Student: How does a nanobody grip a mostly helical surface where acidic side chains surround a few hydrophobic ones? That is the problem at this site on a DUF4142 domain-containing protein from Skermanella.

Target: MRKVRLATAGFALVVLAGCSSPFGMANLAKESSSLSAADRSFISQAAYGSLAEVELGELAQTQASSQQVREFGGRMVTEHTQMNKDLVALASNKGITPPSSPDPGRQEIGDMLEQLSGAEFDRQYVPQQLADHEATLGLFQIQSNRGQDVELRQFAQRYTPVIQRHVEMLRRMSTQAISSN

Starting nanobody: QVQLQESGGGLVQAGGSLRLSCAASGNSGSIYNSGWYRQAPGKERELVASITRSGIIYYADSVKGRFTISRDNAKNTVYLQMNSLKPEDTAVYYCAARTKPGSFRRQRSEKSWSYWGQGTQVTVSS

Predicted structure:
């Protein structure tokens, strides 16, 4: 029955004491990782993409008809392997283990492309690569401009020009593939 | 022309750890994908983990979070670090290698592996 005034005082104490409570300090310290949910999503999506680019690039080196497509595949292996190594090192220093294999959707793309060779491989690989790289460019541009973690923002900034170059190469190949129809 | 030699098996109590090694020799530079299979008595052989030359990794669901596959390219050696071992991890463990690229799911087919080691016994007592 004295609860009304005690509850009011208890409410004020809970609001202020919550700030002084050891539970609040422990939760804050536990949550003091430097990564936002958006930063963690970037790590996952960038890792998924890079791992897929390495897998698909290796297929292109053996299954593509065009020398230009085979050379692009080799560039994907080299540059996405290095980018993923940098990402993994950065994420590990922050206590995060990124994915180590492609996401299920990209695994299905790999299954489809593995069954193809020659001109049919090129015809499927180049448009898929262009669409995926354009999406990846957007992901990296958003992280570059709006990422909360400084090191992940700098990582995205460093690699955005690399991804832009890949897109330009793919656009040229798309035009050439149409011409040689 | 690739030879694979496993080592590091043995007897360990549940909750313990072992590290398996798979040393490759011969034309080992041609290895694209390396894997660890296991076969328990009366069971089919199952892929436990694999790692490509470029670092793409697979784990079976039964070992995720407990096992770690890694590779030392300079030593042509693949490792399987097995932590928090359980009696159901008891099996003969085989190293395998593939010399061609493939899609992530298709590489996991047992038929895709060109070279196999002789196996090493891992026994986890309760």
């Amino acid at each position: 029955m004295r609860k009304v005034r005690l509850a009011t005082a208890g409410f004020a104490l809970v609001v202020l004491a919550g700030c002084s409570s050891p539970f609040g300090m422990a939760n804050l310290a536990k949550e003091s990782s430097s990564l936002s949910a958006a930063d963690r999503s970037f790590i996952s999506q960038a890792a998924y993409g890079s791992l897929a680019e390495v897998e698909l690039g290796e297929l292109a080196q053996t299954q593509a008809s065009s020398q230009q497509v085979r050379e692009f595949g080799g560039r994907m292996v080299t540059e996405h392997t290095q980018m993923n190594k940098d990402l993994v090192a950065l994420a590990s220093n922050k206590g995060i283990t990124p994915p180590s294999s492609p996401d299920p959707g990209r695994q299905e793309i790999g299954d489809m492309l593995e069954q193809l060779s020659g001109a049919e491989f090129d015809r499927q690989y180049v448009p898929q690569q262009l669409a995926d790289h354009e999406a990846t460019l957007g992901l990296f541009q958003i992280q570059s401009n709006r990422g909360q973690d400084v090191e992940l923002r700098q990582f995205a900034q460093r690699y955005t020009p690399v991804i832009q170059r890949h897109v330009e190469m793919l656009r040229r190949m798309s035009t050439q593939a149409i011409s040689s129809n | 022309q690739v030879q694979l030699q496993e080592s590091g098996g043995g007897l360990v109590q549940a909750g313990g750890s072992l590290r398996l090694s798979c040393a490759a020799s011969g034309n080992s530079g041609s290895i694209y994908n390396s894997g660890w299979y296991r076969q328990a008595p009366g069971k089919e052989r199952e892929l436990v983990a694999s790692i490509t030359r470029s670092g793409i990794i697979y784990y079976a669901d039964s070992v995720k979070g407990r096992f770690t596959i890694s590779r030392d390219n300079a030593k042509n050696t693949v490792y399987l670090q097995m932590n928090s071992l359980k009696p159901e991890d008891t099996a003969v463990y085989y190293c395998a290698a593939r010399t061609k690229p493939g899609s992530f799911r298709r590489q996991r087919s047992e038929k895709s592996w060109s070279y196999w080691g002789q196996g090493t016994q891992v026994t986890v007592s309760s």

Tutor: Burying carboxylates costs them their water, so a binder generally has to offer other partners. All structures and binding effects here are model predictions, untested by experiment. Numbering runs sequentially along each chain, not by an antibody scheme.

Student: What does the nanobody replacement pair G102V/R106S do?

Tutor: G102 grazes target E55, L59 and E114, while R106 rests against target E114 and Q115. Predicted affinity is about level, so the parent, our best design so far, stays. V102 remains peripheral, and S106 hydrogen-bonds to E114, perhaps offsetting the lost packing.

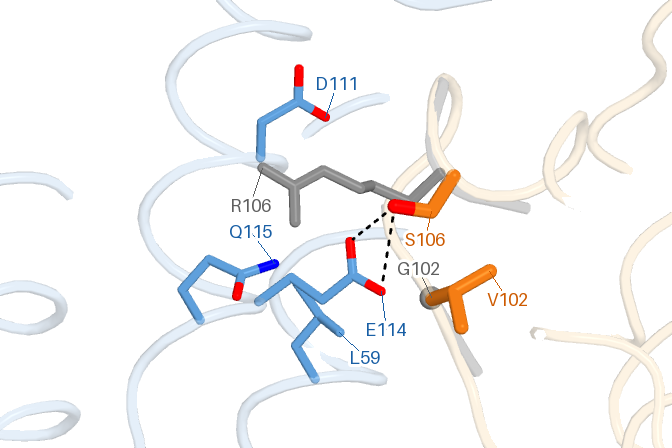
G102V/R106S near target L59, D111, E114 and Q115, with old side chains gray, new ones orange and target residues blue. Dashes in these pictures mark polar contacts in a single prediction; only those that persist from model to model count as bonds in the text.

Student: And P101F/G102K/R105Y?

Tutor: Beside G102, P101 lies against target E58 and T62; R105 meets target Q107 and salt-bridges D111. Predicted affinity falls sharply, with no reliable pose. Losing the rigid proline or the salt bridge could be responsible.

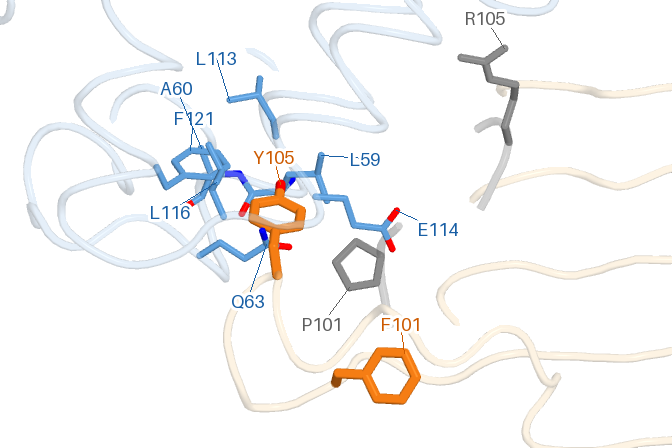
R105Y and P101F overlaid on the parent's pose, near target L59, Q63 and E114.

Student: What about Y32V/S54A/G102M/R106Y?

Tutor: Besides changing G102 and R106, this replaces two partners of target E58: Y32 leans on it and S54 hydrogen-bonds to it. The mutant scores far below the parent. Its placement is uncertain, and no single replacement can be blamed.

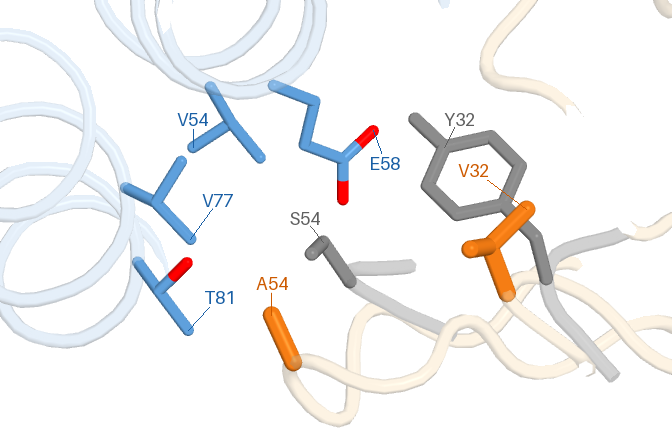
S54A and Y32V with target V54, E58, V77 and T81.

Student: How does P101G/G102D/R105F fare?

Tutor: It alters the CDR3 positions facing target E58, L59 and D111. Predicted binding is much weaker, without a dependable pose. A floppier, more negative loop plausibly suits this acidic surface poorly.

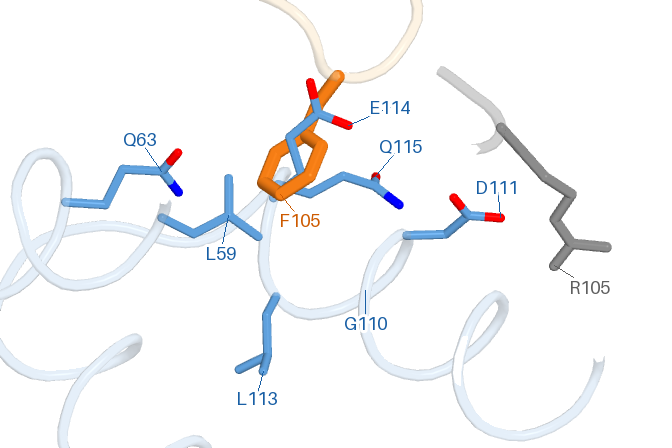
R105F overlaid on the parent's pose, near target G110, D111 and E114.

Student: And I57T/R98K/S103E/R106V?

Tutor: I57 pairs backbones with target S100, and S103 hydrogen-bonds to target D111 and E114; R98 skims E114 and R106 rests on it. This comes out far behind in the prediction. No trustworthy pose emerges, though glutamate beside two carboxylates suggests repulsion.

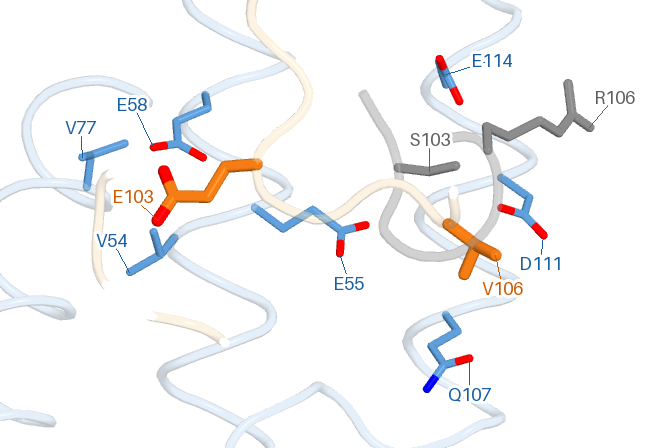
S103E and R106V overlaid on the parent's pose, with target E55, E58, D111 and E114.

Student: What happens with S54A/S112A?

Tutor: S54 bonds to target E58, while S112 has no lasting contact. Predicted affinity hardly moves, and the parent stays. A54 settles against target V54, and binder I56 loses target E55. The serine's hydrogen bond seems dispensable.

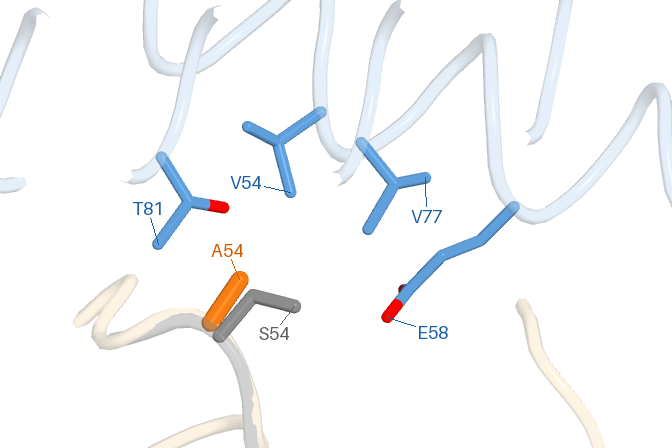
S54A with target V54, E58, V77 and T81.

Student: And I57L/R108V?

Tutor: I57 holds target S100; R108 has no regular partner. Predicted affinity is lower. L57 lets go of S100, binder I56 trades target E55 for T81, and R105 slips off target Q107. Isoleucine's branching may help position the backbone.

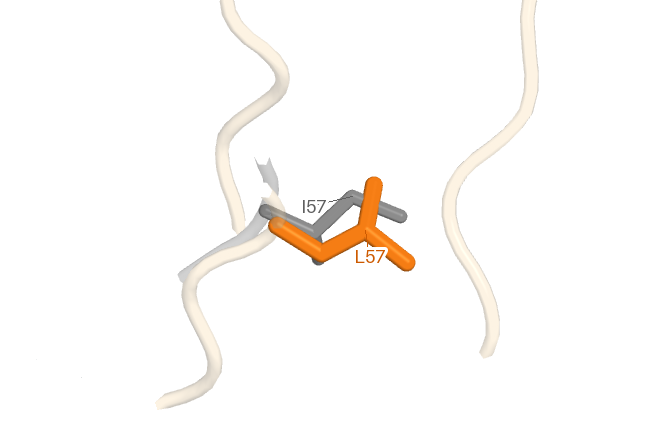
I57L, with the parent overlaid on the mutant's pose.

Student: What of S54A/R98L/G102V/R106S?

Tutor: S54 bonds to target E58, R98 and G102 brush target E114, and R106 lies against it. Predicted affinity rises, making this the parent. S106 hydrogen-bonds to E114 and binder P101 gains target L59, although I57 loses target S100 and I56 loses E55. Only R98L is previously untried, but L98 makes no stable contact, so the cause is unclear.

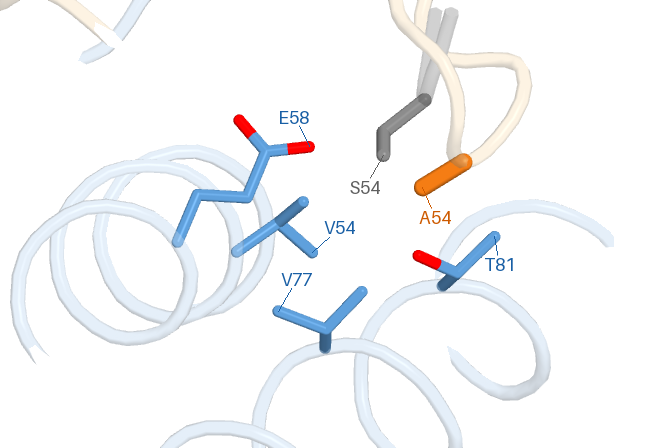
S54A beside target V54, E58, V77 and T81.

Student: From that parent, what does R105W/S106H do?

Tutor: R105 hydrogen-bonds to target Q107 and salt-bridges D111; S106 bonds to target E114. The mutant scores far below its parent and cannot be placed reliably. Bulky rings may be poor substitutes for those polar links.

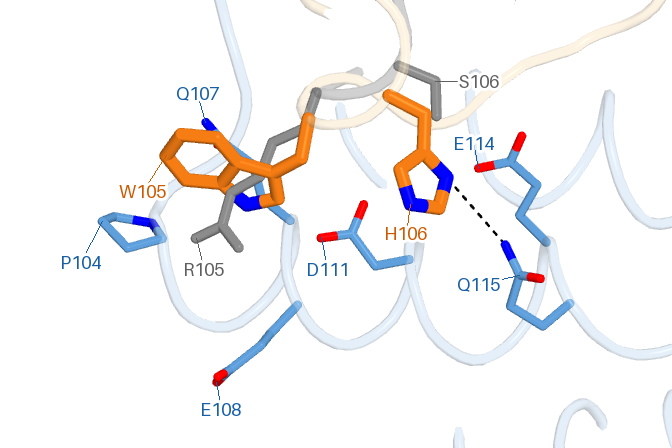
R105W/S106H with target Q107, E108, D111 and E114.

Student: And Y32E/V102T/S103V/S106N?

Tutor: Y32 leans on target E58, V102 skims the surface, S103 bonds to target D111 and E114, and S106 to E114. Predicted binding is much weaker. T102 and N106 bond to E114, but V103 loses the side-chain hydrogen bonds and E32 leaves E58. The missing hydroxyl at 103 and charge repulsion at 32 are both suspects.

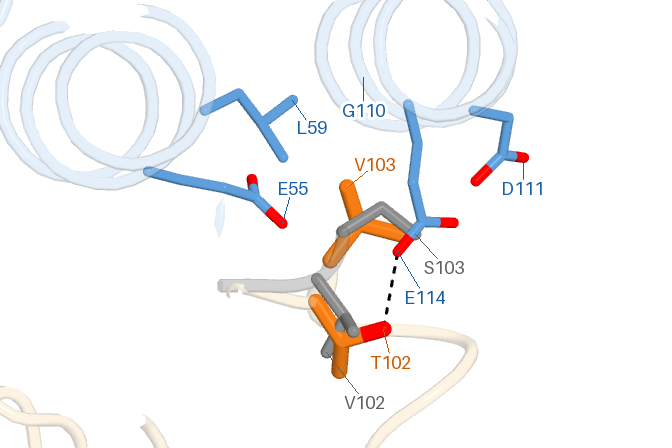
S103V and V102T with target E55, L59, D111 and E114.

Student: How about T52V/P101R/R105K/S106H?

Tutor: T52 grazes target E58, P101 sits against E58, L59 and T62, and R105 and S106 hold target D111 and E114. Predicted affinity falls steeply, leaving no credible pose. Extra positive charge apparently cannot substitute for fit.

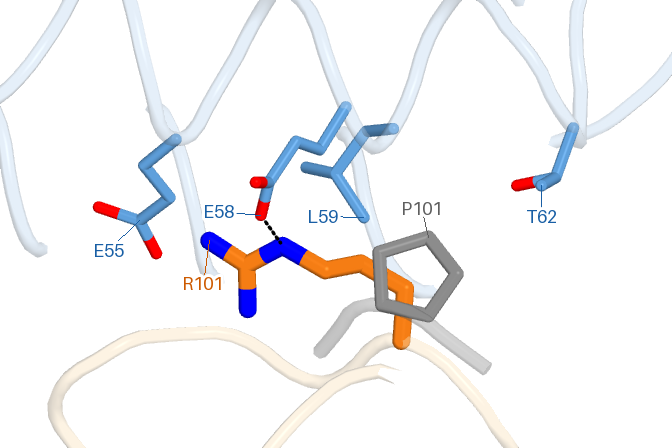
P101R with target E55, E58, L59 and T62.

Student: And S34T/K100R?

Tutor: Neither binder residue consistently touches the target. The mutant comes out ahead in the prediction and becomes the parent. R100 just reaches target E114, and binder I57 regains its backbone bond and packing with target S100. The benefit may be indirect, through loop positioning.

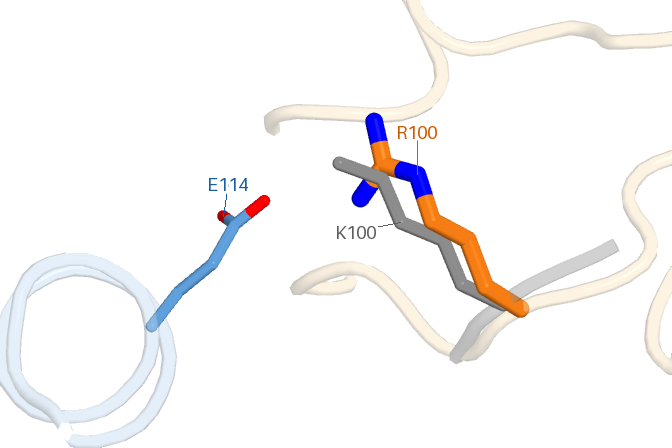
K100R with target E114.

Student: What does Y32I/A54E/G55L/I57M do?

Tutor: Y32 rests on target E58 and A54 brushes it; G55 skims target S100, which I57 holds. Predicted affinity is lower. Binder E54 meets target V77, but I32 loses E58, M57 scarcely reaches S100, and I56 loses target L51. Those losses probably outweigh the gain.

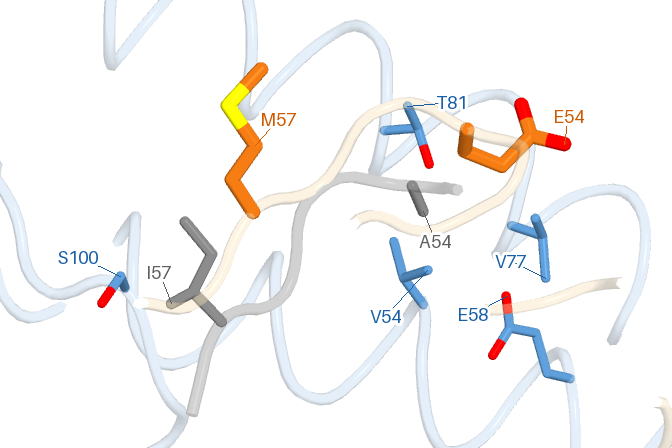
A54E and I57M with target V54, E58, V77 and S100.

Student: And I57V/R105F?

Tutor: I57 pairs with target S100, while R105 lies along target Q107 and salt-bridges D111. This scores far below the parent. F105 touches D111 without balancing its charge, and V57 loses the backbone bond. Both could matter, and packing also rearranges elsewhere.

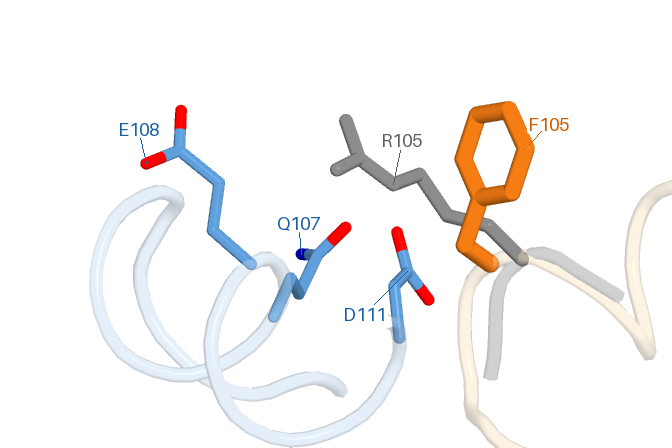
R105F with target Q107, E108 and D111.

Student: What about G29F/T52S/S112A?

Tutor: None of these has a persistent target contact in the parent. Predicted binding is stronger, and all three are carried forward. The pose shifts, yet the new residues make no lasting contact either, so contacts do not explain the gain.

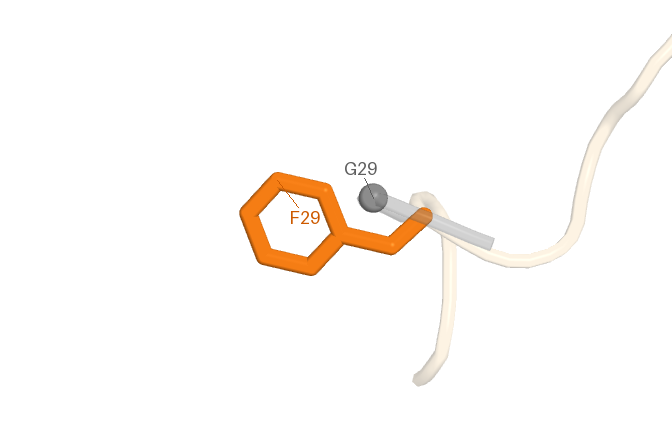
G29F on the nanobody.

Student: And Y32N/R53G?

Tutor: Both engage target E58, Y32 by packing and R53 through a salt bridge. Predicted affinity falls a long way. N32 only grazes E58, G53 loses it, and the pose moves, separating I57 from target S100. The original pair probably steadies this side of the interface.

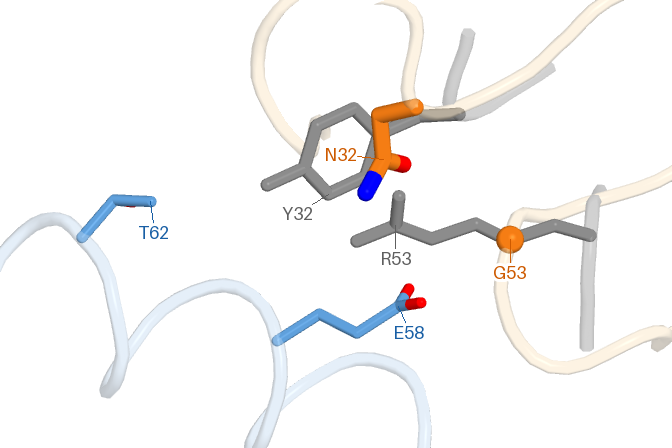
Y32N/R53G with target E58 and T62.

Student: Which design is best overall?

Tutor: The one carrying G29F/S34T/T52S/S54A/R98L/K100R/G102V/R106S/S112A. It comes out far ahead of the start in the prediction, with a confidently modelled interface.

Final nanobody: QVQLQESGGGLVQAGGSLRLSCAASGNSFSIYNTGWYRQAPGKERELVASISRAGIIYYADSVKGRFTISRDNAKNTVYLQMNSLKPEDTAVYYCAALTRPVSFRSQRSEKAWSYWGQGTQVTVSS

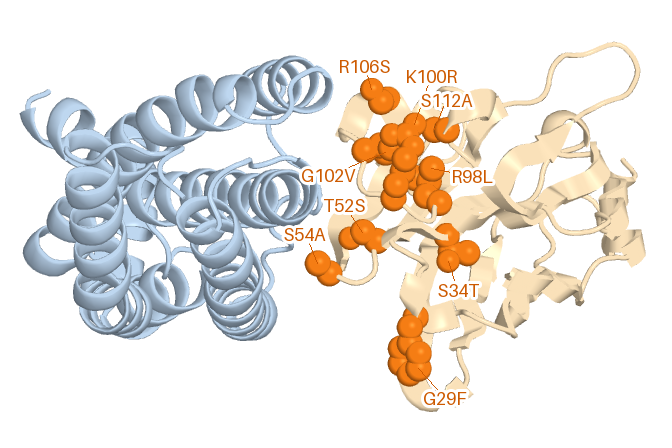
The final complex, with the target pale blue, the binder pale orange and side chains that differ from the start as orange spheres.

Student: So what does this target want from a binder?

Tutor: The predictions favor well-placed partners for its carboxylates: binder Y32 and R53 at target E58, arginine at 105 for target D111, and small hydroxyl donors, S103 for D111 and E114 and S106 for E114.

They also favor hydrophobic support: binder I56 against target L51 and E55, I57 pairing with target S100, P101 against target E58, L59 and T62, and F104 against target S101, P102 and Q107. I56 and F104 are never replaced, so their case rests on contacts alone.

Since replacements come in groups, individual blame is tentative. Still, the predictions disfavor mutants with aromatics at 105, acids at 32, 54, 102 or 103, or substitutes for Y32, I57 and P101. With those anchors kept, the predicted gains come from changes at or beyond the rim of the interface.